Side-chain edits in a minibinder against a YbaB/EbfC family protein

A phenylalanine in a loop is the lone aromatic residue of this site on a YbaB/EbfC family nucleoid-associated protein from Mycolicibacterium. It leads into a short strand, followed by helices bearing both hydrophobic and acidic side chains. All structures and binding effects described here are computed, not measured, and may be mistaken.

Target sequence: MSEVPSDDALCAFMTEYARQRSTSTVSGRQALAAVKAEAYSADEAVWACADGQGFVEALMIDDKAIAANTVQDLEDLISDALVDASSRGQAEGTIALSTVQSAYESAGLRSRNGKRITDAGEA

Starting 65-residue binder: SFYINMKGLKPEELPDLEEEDARPRPKNGITKKDGKLYAVIIRITKDKELSAHIMLAEEYERIYN

Backbone model:
């Protein structure tokens, strides 16, 4: 805390700076968390949904598939859906991060060593 | 149908997996969450009752290998 202009001005500056930094990193995390990549195993027996980091958040197994398959086949169907959803989630997450990066660069926030504020076409 | 919301599962609450007739081993549906790798374990009994568990991937390897 080496410099203290008015409290209102400092608060506004720190809030905007935190928002900009959060938009580059937190919105990346939010973009990954917003990905919902779904996958089905064979015959739609198992459904899984993963986020953009590939974390499988939900799994559903059809009651008819449980009754109709051996335990071994159920394990394979479950593994297939988990792997596929995770892989798709990671792929979609890469796209979502690329979109956030493009938006950040369009806003002129990324590579301006302290001069970005004037580059936005402002007064 | 059997539905699992895995966001609420905690790794440290994994129940004892003593049922040998139908032990599931899926650990590759989870890659990384917050810097940690997790295995998802779906127990399927011989009566086809299902339960879901999550644990650190390294704990899974230590316990089941």
């Amino acid at each position: 805390m080496s410099e203290v202009p008015s409290d209102d001005a400092l608060c506004a500056f720190m809030t905007e700076y935190a928002r900009q930094r959060s938009t580059s990193t937190v919105s990346g995390r939010q973009a990954l968390a917003a990905v919902k990549a779904e996958a089905y195993s064979a015959d739609e027996a198992v459904w899984a949904c993963a986020d953009g980091q590939g974390f499988v958040e939900a799994l559903m197994i059809d009651d008819k598939a449980i009754a109709a398959n051996t335990v071994q086949d159920l394990e394979d169907l479950i593994s297939d859906a988990l792997v596929d959803a995770s892989s798709r989630g990671q792929a979609e997450g890469t796209i979502a991060l690329s979109t956030v990066q493009s938006a950040y660069e369009s806003a002129g926030l990324r590579s301006r060593n302290g001069k970005r504020i004037t580059d936005a076409g402002e007064a | 149908s059997f539905y699992i919301n895995m966001k609420g599962l905690k790794p440290e609450e994994l129940p004892d997996l003593e049922e040998e007739d139908a032990r599931p081993r899926p650990k590759n549906g989870i890659t990384k969450k917050d810097g940690k790798l997790y295995a998802v374990i779906i127990r399927i009994t011989k009566d086809k009752e299902l339960s879901a568990h999550i644990m650190l991937a390294e704990e899974y390897e230590r316990i089941y290998n």

Initially, the binder's first strand and adjoining loop pair through their backbone with target Glu57, Leu59 and Ile61, while its third and fourth strands rest against the target's helices. Below, residues belong to the binder unless assigned to the target. Each candidate is built on the current lead, the best design so far.

1. The edit is Asn5 to Asp, at a first-strand position that grazes target Glu57. The resulting complex is predicted to be about as tight as the starting one, and the edit is set aside. Aspartate stays equally peripheral, which may be why its charge matters little.

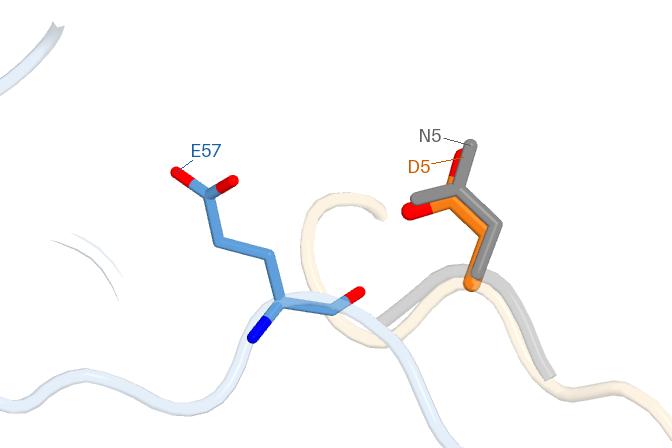
Asn5 to Asp beside target Glu57, with the old side chain gray, the new one orange and target residues blue. Dashes in these pictures mark polar contacts in a single prediction; the text follows the consensus of the predictions, so the two can differ.

2. Gly29 to Phe is combined with Lys48 to Ala. Second-strand Gly29 brushes target Leu82, while fourth-strand Lys48 hydrogen-bonds to the backbone of target Ile66 and Asn69 and lies against target Ile66 and Leu74. This sequence is predicted to bind far more loosely and is dropped. No reliable pose emerges. Lost lysine bonds or crowding by phenylalanine could be responsible.

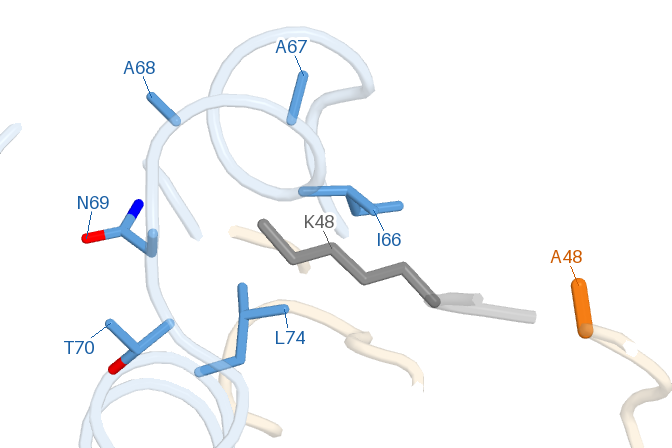
Lys48 to Ala, overlaid on the earlier pose, near target Ile66, Asn69 and Leu74.

3. Ile4 to Ala shortens a first-strand residue that meets target Leu59 through both side chain and backbone. Relative to the current lead, this strengthens the predicted association, and it is kept. The backbone hydrogen bond survives without the packing, and Lys27 gains a salt bridge to target Asp76. A smaller side chain may let the binder settle more comfortably.

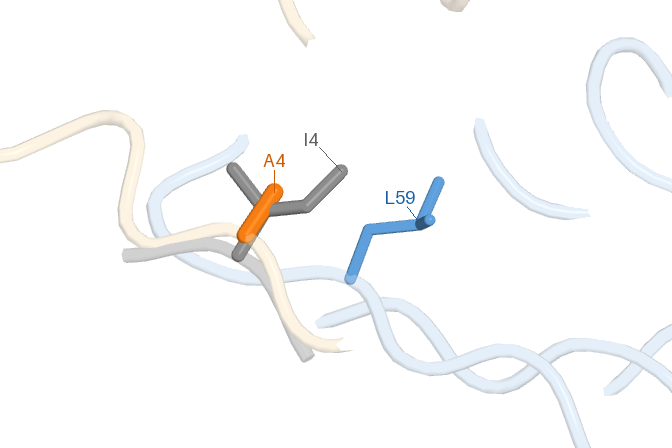
Ile4 to Ala beside target Leu59.

4. This candidate joins Ala4 to Lys, Lys33 to Trp and Leu50 to Tyr. The original strand residues contact target Leu59, Phe55 and Ile66, respectively. The complex is expected to be far looser, so none is retained. In a different pose, Lys4 has no stable partner, Trp33 meets target Ile66, Thr70 and Val71, and Tyr50 meets target Val56, Leu82 and Ser86. The added bulk may be incompatible with the original arrangement.

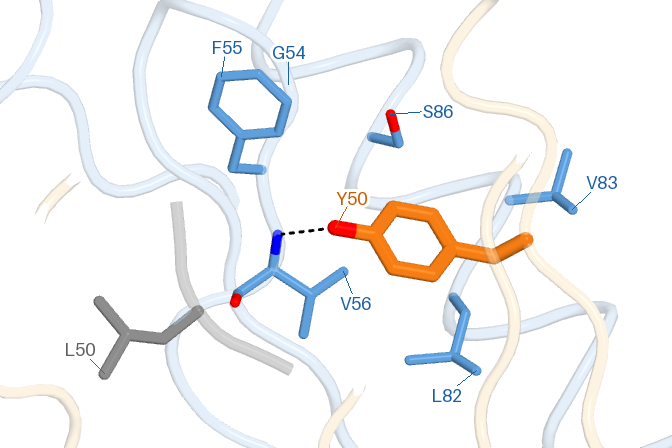
Leu50 to Tyr, with the old binder overlaid on the new pose, near target Val56, Leu82 and Ser86.

5. Two loop edits come together, Pro15 to Val and Lys27 to Tyr. Pro15 has no lasting target contact, whereas Lys27 leans on target Glu75 and pairs with target Asp76. The sequence is predicted to bind more tightly and becomes the current lead. Val15 remains unengaged, and Tyr27 keeps the packing but loses the salt bridge. These contacts do not explain the gain.

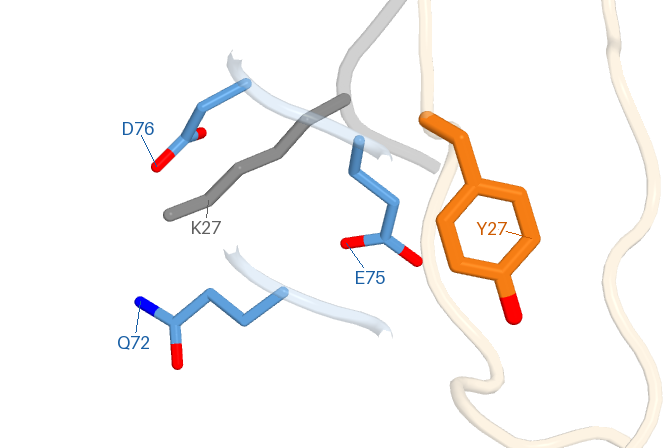
Lys27 to Tyr near target Gln72, Glu75 and Asp76.

6. Tyr3 to Ile replaces a first-strand ring lying across target Ala58 and Met60. The edit greatly weakens the modelled association and is discarded. Isoleucine holds no steady contact and the binder shifts, suggesting that tyrosine's reach and broad face help secure the paired strands.

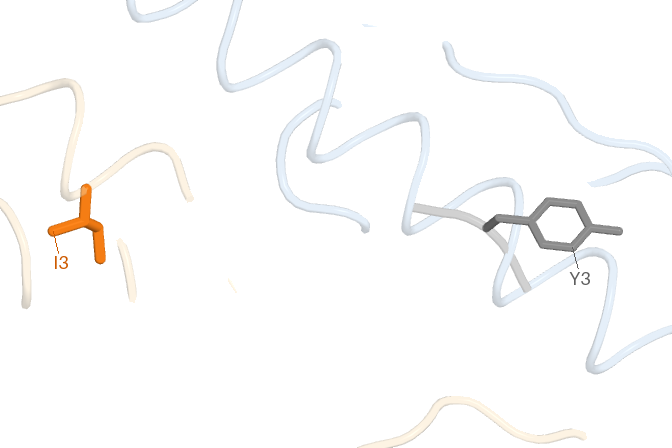
Tyr3 to Ile, with the old binder overlaid on the new pose.

7. Ile42 to Arg alters a third-strand residue resting on target Ile78. The predicted complex is much looser, and Ile42 stays. No dependable pose is found, plausibly because a long, charged side chain is costly to bury against this hydrophobic helix face.

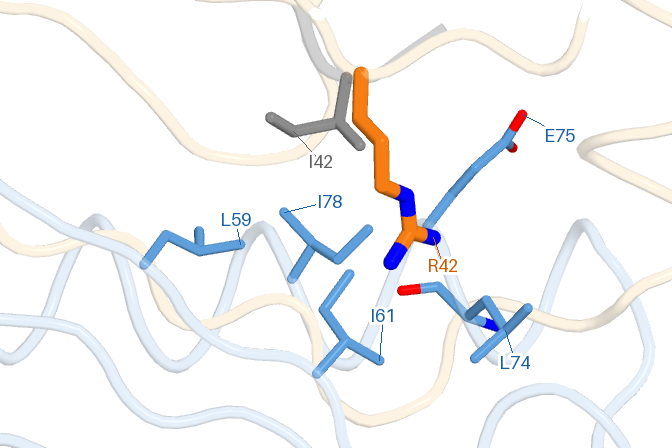
Ile42 to Arg, overlaid on the earlier pose, near target Leu59, Leu74 and Ile78.

8. Met6 to Phe falls just beyond the first strand, where methionine touches target Val56 and Glu57 and shares a backbone hydrogen bond with the latter. This sequence is computed to bind more tightly and is carried forward. Phenylalanine preserves those contacts and adds target Ala58, Leu59 and Leu82, probably covering the hydrophobic patch more fully. Elsewhere, Thr31 meets target Val56, Arg25 gains a salt bridge to target Asp76, and Arg23 loses one to target Glu75.

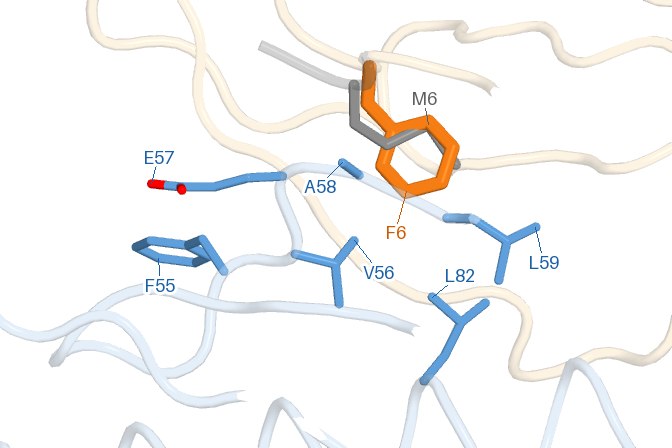
Met6 to Phe among target Val56, Glu57, Ala58, Leu59 and Leu82.

9. The edits are Lys7 to Gly and Pro11 to Ile in loops, and Arg62 to Lys in the helix. Lys7 skims target Glu57, and the others have no persistent contact. Together they sharply weaken the predicted association and are dropped. Gly7 gains a backbone bond to target Glu57, but despite other new contacts, Phe6 loses target Leu59 and Leu82, and Ile30 loses target Phe55. The lost packing may outweigh the gains.

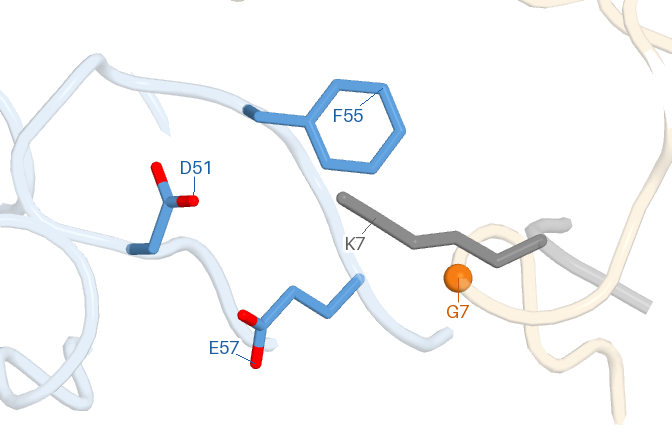
Lys7 to Gly near target Asp51, Phe55 and Glu57.

10. Leu50 to Ala trims a fourth-strand side chain seated on target Ile66. The complex is expected to be far looser than with the current lead, which stands. The binder shifts, bringing Ala50 to target Leu82 while Phe6 loses that residue and Ile30 leaves target Phe55. Leucine apparently helps fix the binder's position.

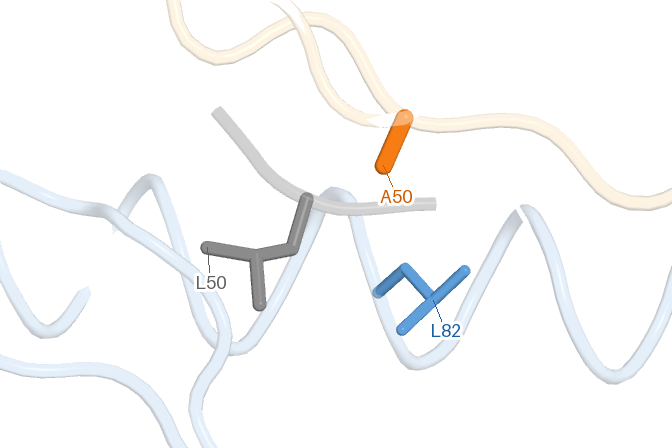
Leu50 to Ala, with the old binder overlaid on the new pose, beside target Leu82.

11. Phe2 to Ile accompanies Phe6 to Glu. First-strand Phe2 covers target Leu59 and Ile61, bonding to the latter's backbone, and Phe6 spans target Val56 through Leu59, plus Leu82. The sequence is predicted to bind far more loosely and is not kept. It has no well-defined pose. Charge on a hydrophobic patch is a plausible cause, although neither edit is tested alone.

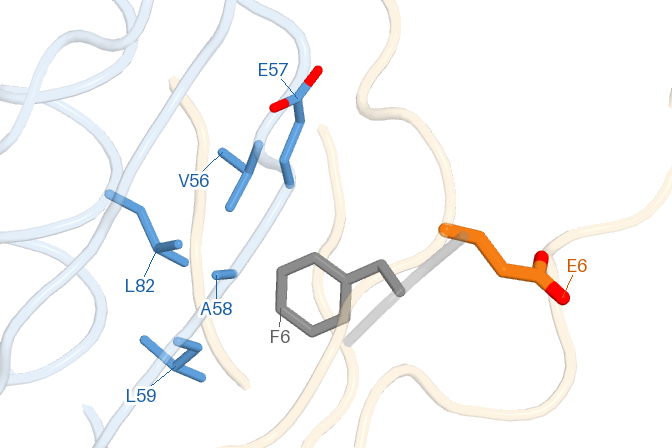
Phe6 to Glu near target Val56, Glu57, Leu59 and Leu82.

12. Phe6 to Tyr adds a hydroxyl to the ring on that same patch. Relative to the current lead, it greatly weakens the computed association, so phenylalanine remains. Tyrosine retains target Val56 and Glu57 but loses target Ala58, Leu59 and Leu82. The polar hydroxyl probably keeps the ring from settling among these nonpolar side chains.

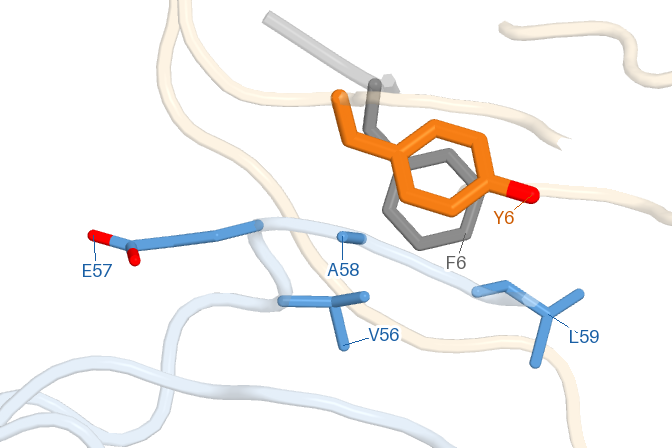
Phe6 to Tyr, with the old binder overlaid on the new pose, near target Val56 through Leu59.

13. Leu37 to Glu changes a third-strand residue lying against target Phe55. The modelled complex is much looser, and the edit is discarded. Glutamate finds no stable partner, the binder moves, and Ile30 loses both target Phe55 and its backbone bond to target Val56. The target's ring seems to need a nonpolar neighbor here.

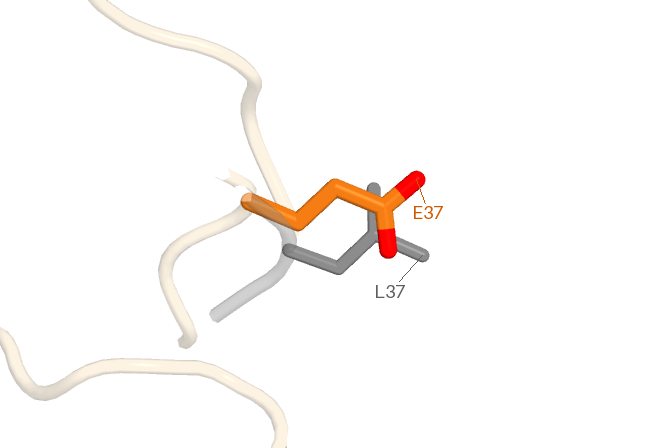
Leu37 to Glu, with the old binder overlaid on the new pose.

14. This candidate carries Ser1 to Phe, Phe6 to Leu and Leu50 to Tyr. Terminal Ser1 bonds through its backbone to target Asp63, Phe6 covers its hydrophobic patch, and Leu50 touches target Ile66. The sequence is predicted to bind more loosely and is set aside. In a shifted pose, Phe1 adds target Met60, Leu6 keeps only target Val56 and Glu57, and Tyr50 meets target Val56, Leu82 and Ser86. Lost packing at positions 6 and 50 may both contribute.

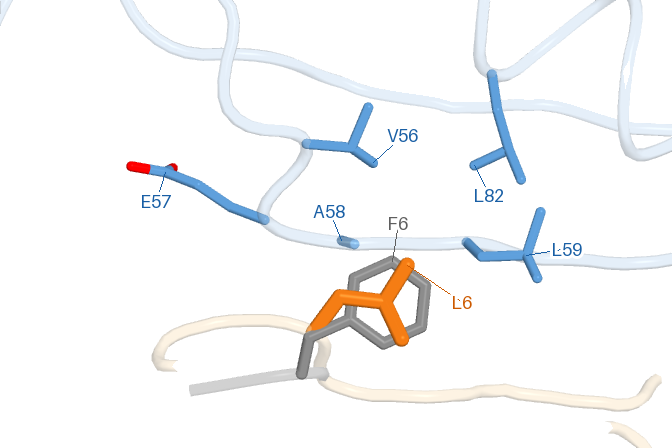
Phe6 to Leu near target Val56, Glu57, Leu59 and Leu82.

15. Lys7 to Gly and Asn28 to Pro, both in loops, join Val40 to Ala in the third strand. The original residues lightly touch target Glu57, Leu82 and Val56, respectively. The combination strengthens the predicted association and is adopted. The new residues make little or no contact, but Arg23 now lies on target Gln72 and forms salt bridges with target Glu75 and Asp76. Meanwhile, Arg25 loses its bridge and Phe6 loses target Leu82. A repositioned loop may explain the gain, which cannot be assigned to one edit.

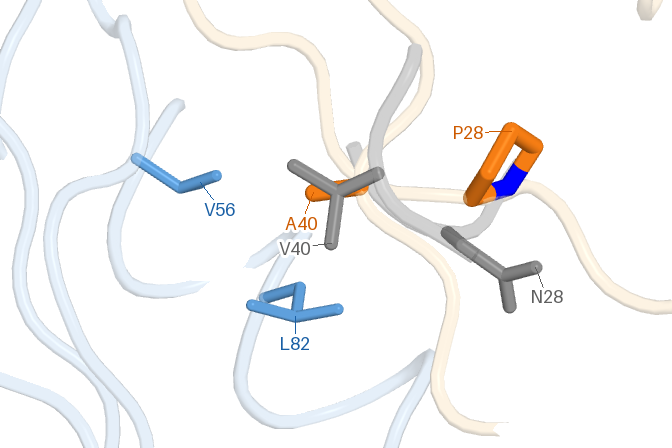
Asn28 to Pro and Val40 to Ala near target Val56 and Leu82.

16. Asn5 to Leu revisits the first-strand position that brushes target Glu57. The complex is predicted to be about as tight as with the current lead, which is retained. Leucine only grazes target Glu57 and Ala58, again suggesting a peripheral position. New contacts from Arg25 to target Glu75 and Pro26 to target Ser79 bring no evident benefit.

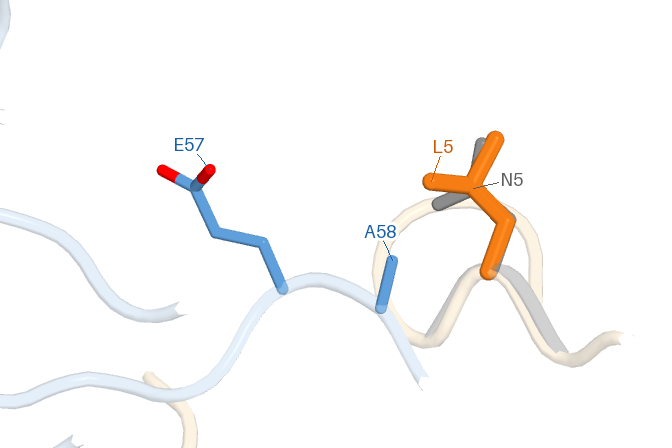
Asn5 to Leu beside target Glu57 and Ala58.

17. Tyr3 to Ile is combined with Ile30 to Arg and Thr31 to Ser. Tyr3 covers target Ala58 and Met60. In the second strand, Ile30 rests on target Phe55 and Thr31 on target Val56, and both bond to that valine's backbone. The sequence is expected to bind far more loosely and is dropped. No trustworthy pose results. The position 3 edit, already damaging alone, could suffice, leaving the other two unresolved.

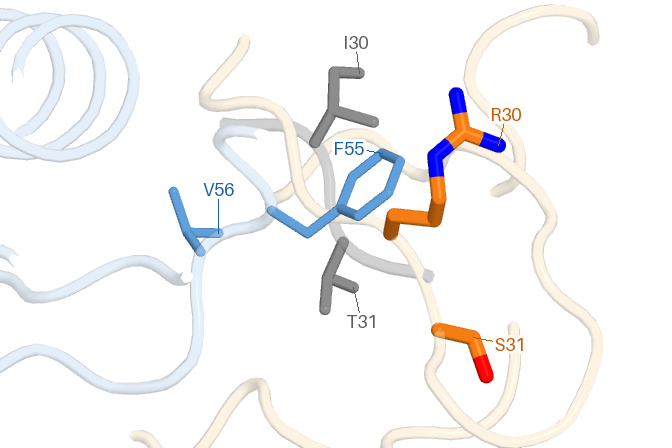
Ile30 to Arg and Thr31 to Ser, overlaid on the earlier pose, beside target Phe55 and Val56.

Candidate 15 is the best design overall and is predicted to bind far better than the start. It carries Ile4 to Ala, Met6 to Phe, Lys7 to Gly, Pro15 to Val, Lys27 to Tyr, Asn28 to Pro and Val40 to Ala.

Final sequence: SFYANFGGLKPEELVDLEEEDARPRPYPGITKKDGKLYAAIIRITKDKELSAHIMLAEEYERIYN

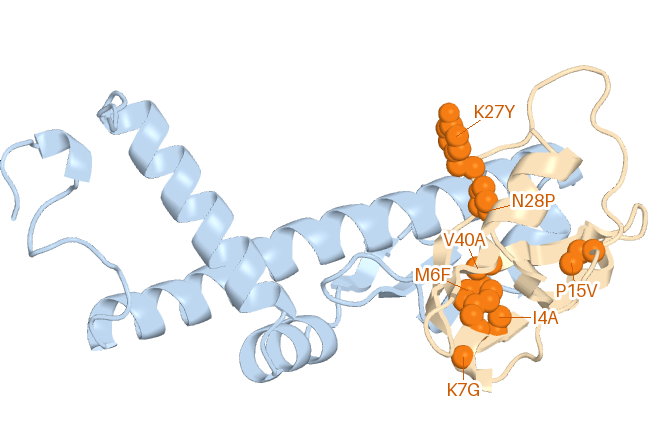
The final complex, with the target pale blue, the binder pale orange and side chains that differ from the start as orange spheres.

The predictions favor a binder that pairs its backbone with target Glu57, Leu59 and Ile61 and covers the surrounding hydrophobic surface. Single edits support tyrosine at position 3, a small alanine at 4 and phenylalanine at 6, together with nonpolar Leu37 on target Phe55, Ile42 on target Ile78 and Leu50 on target Ile66. Less directly supported are the packing and hydrogen bonds of Phe2, Ile30, Thr31 and Lys48, and a positive Arg23 facing target Glu75 and Asp76. Position 5 tolerates both aspartate and leucine. The predictions disfavor an acid at 37, arginine at 42, a ring hydroxyl at 6, and smaller side chains at 3 or 50.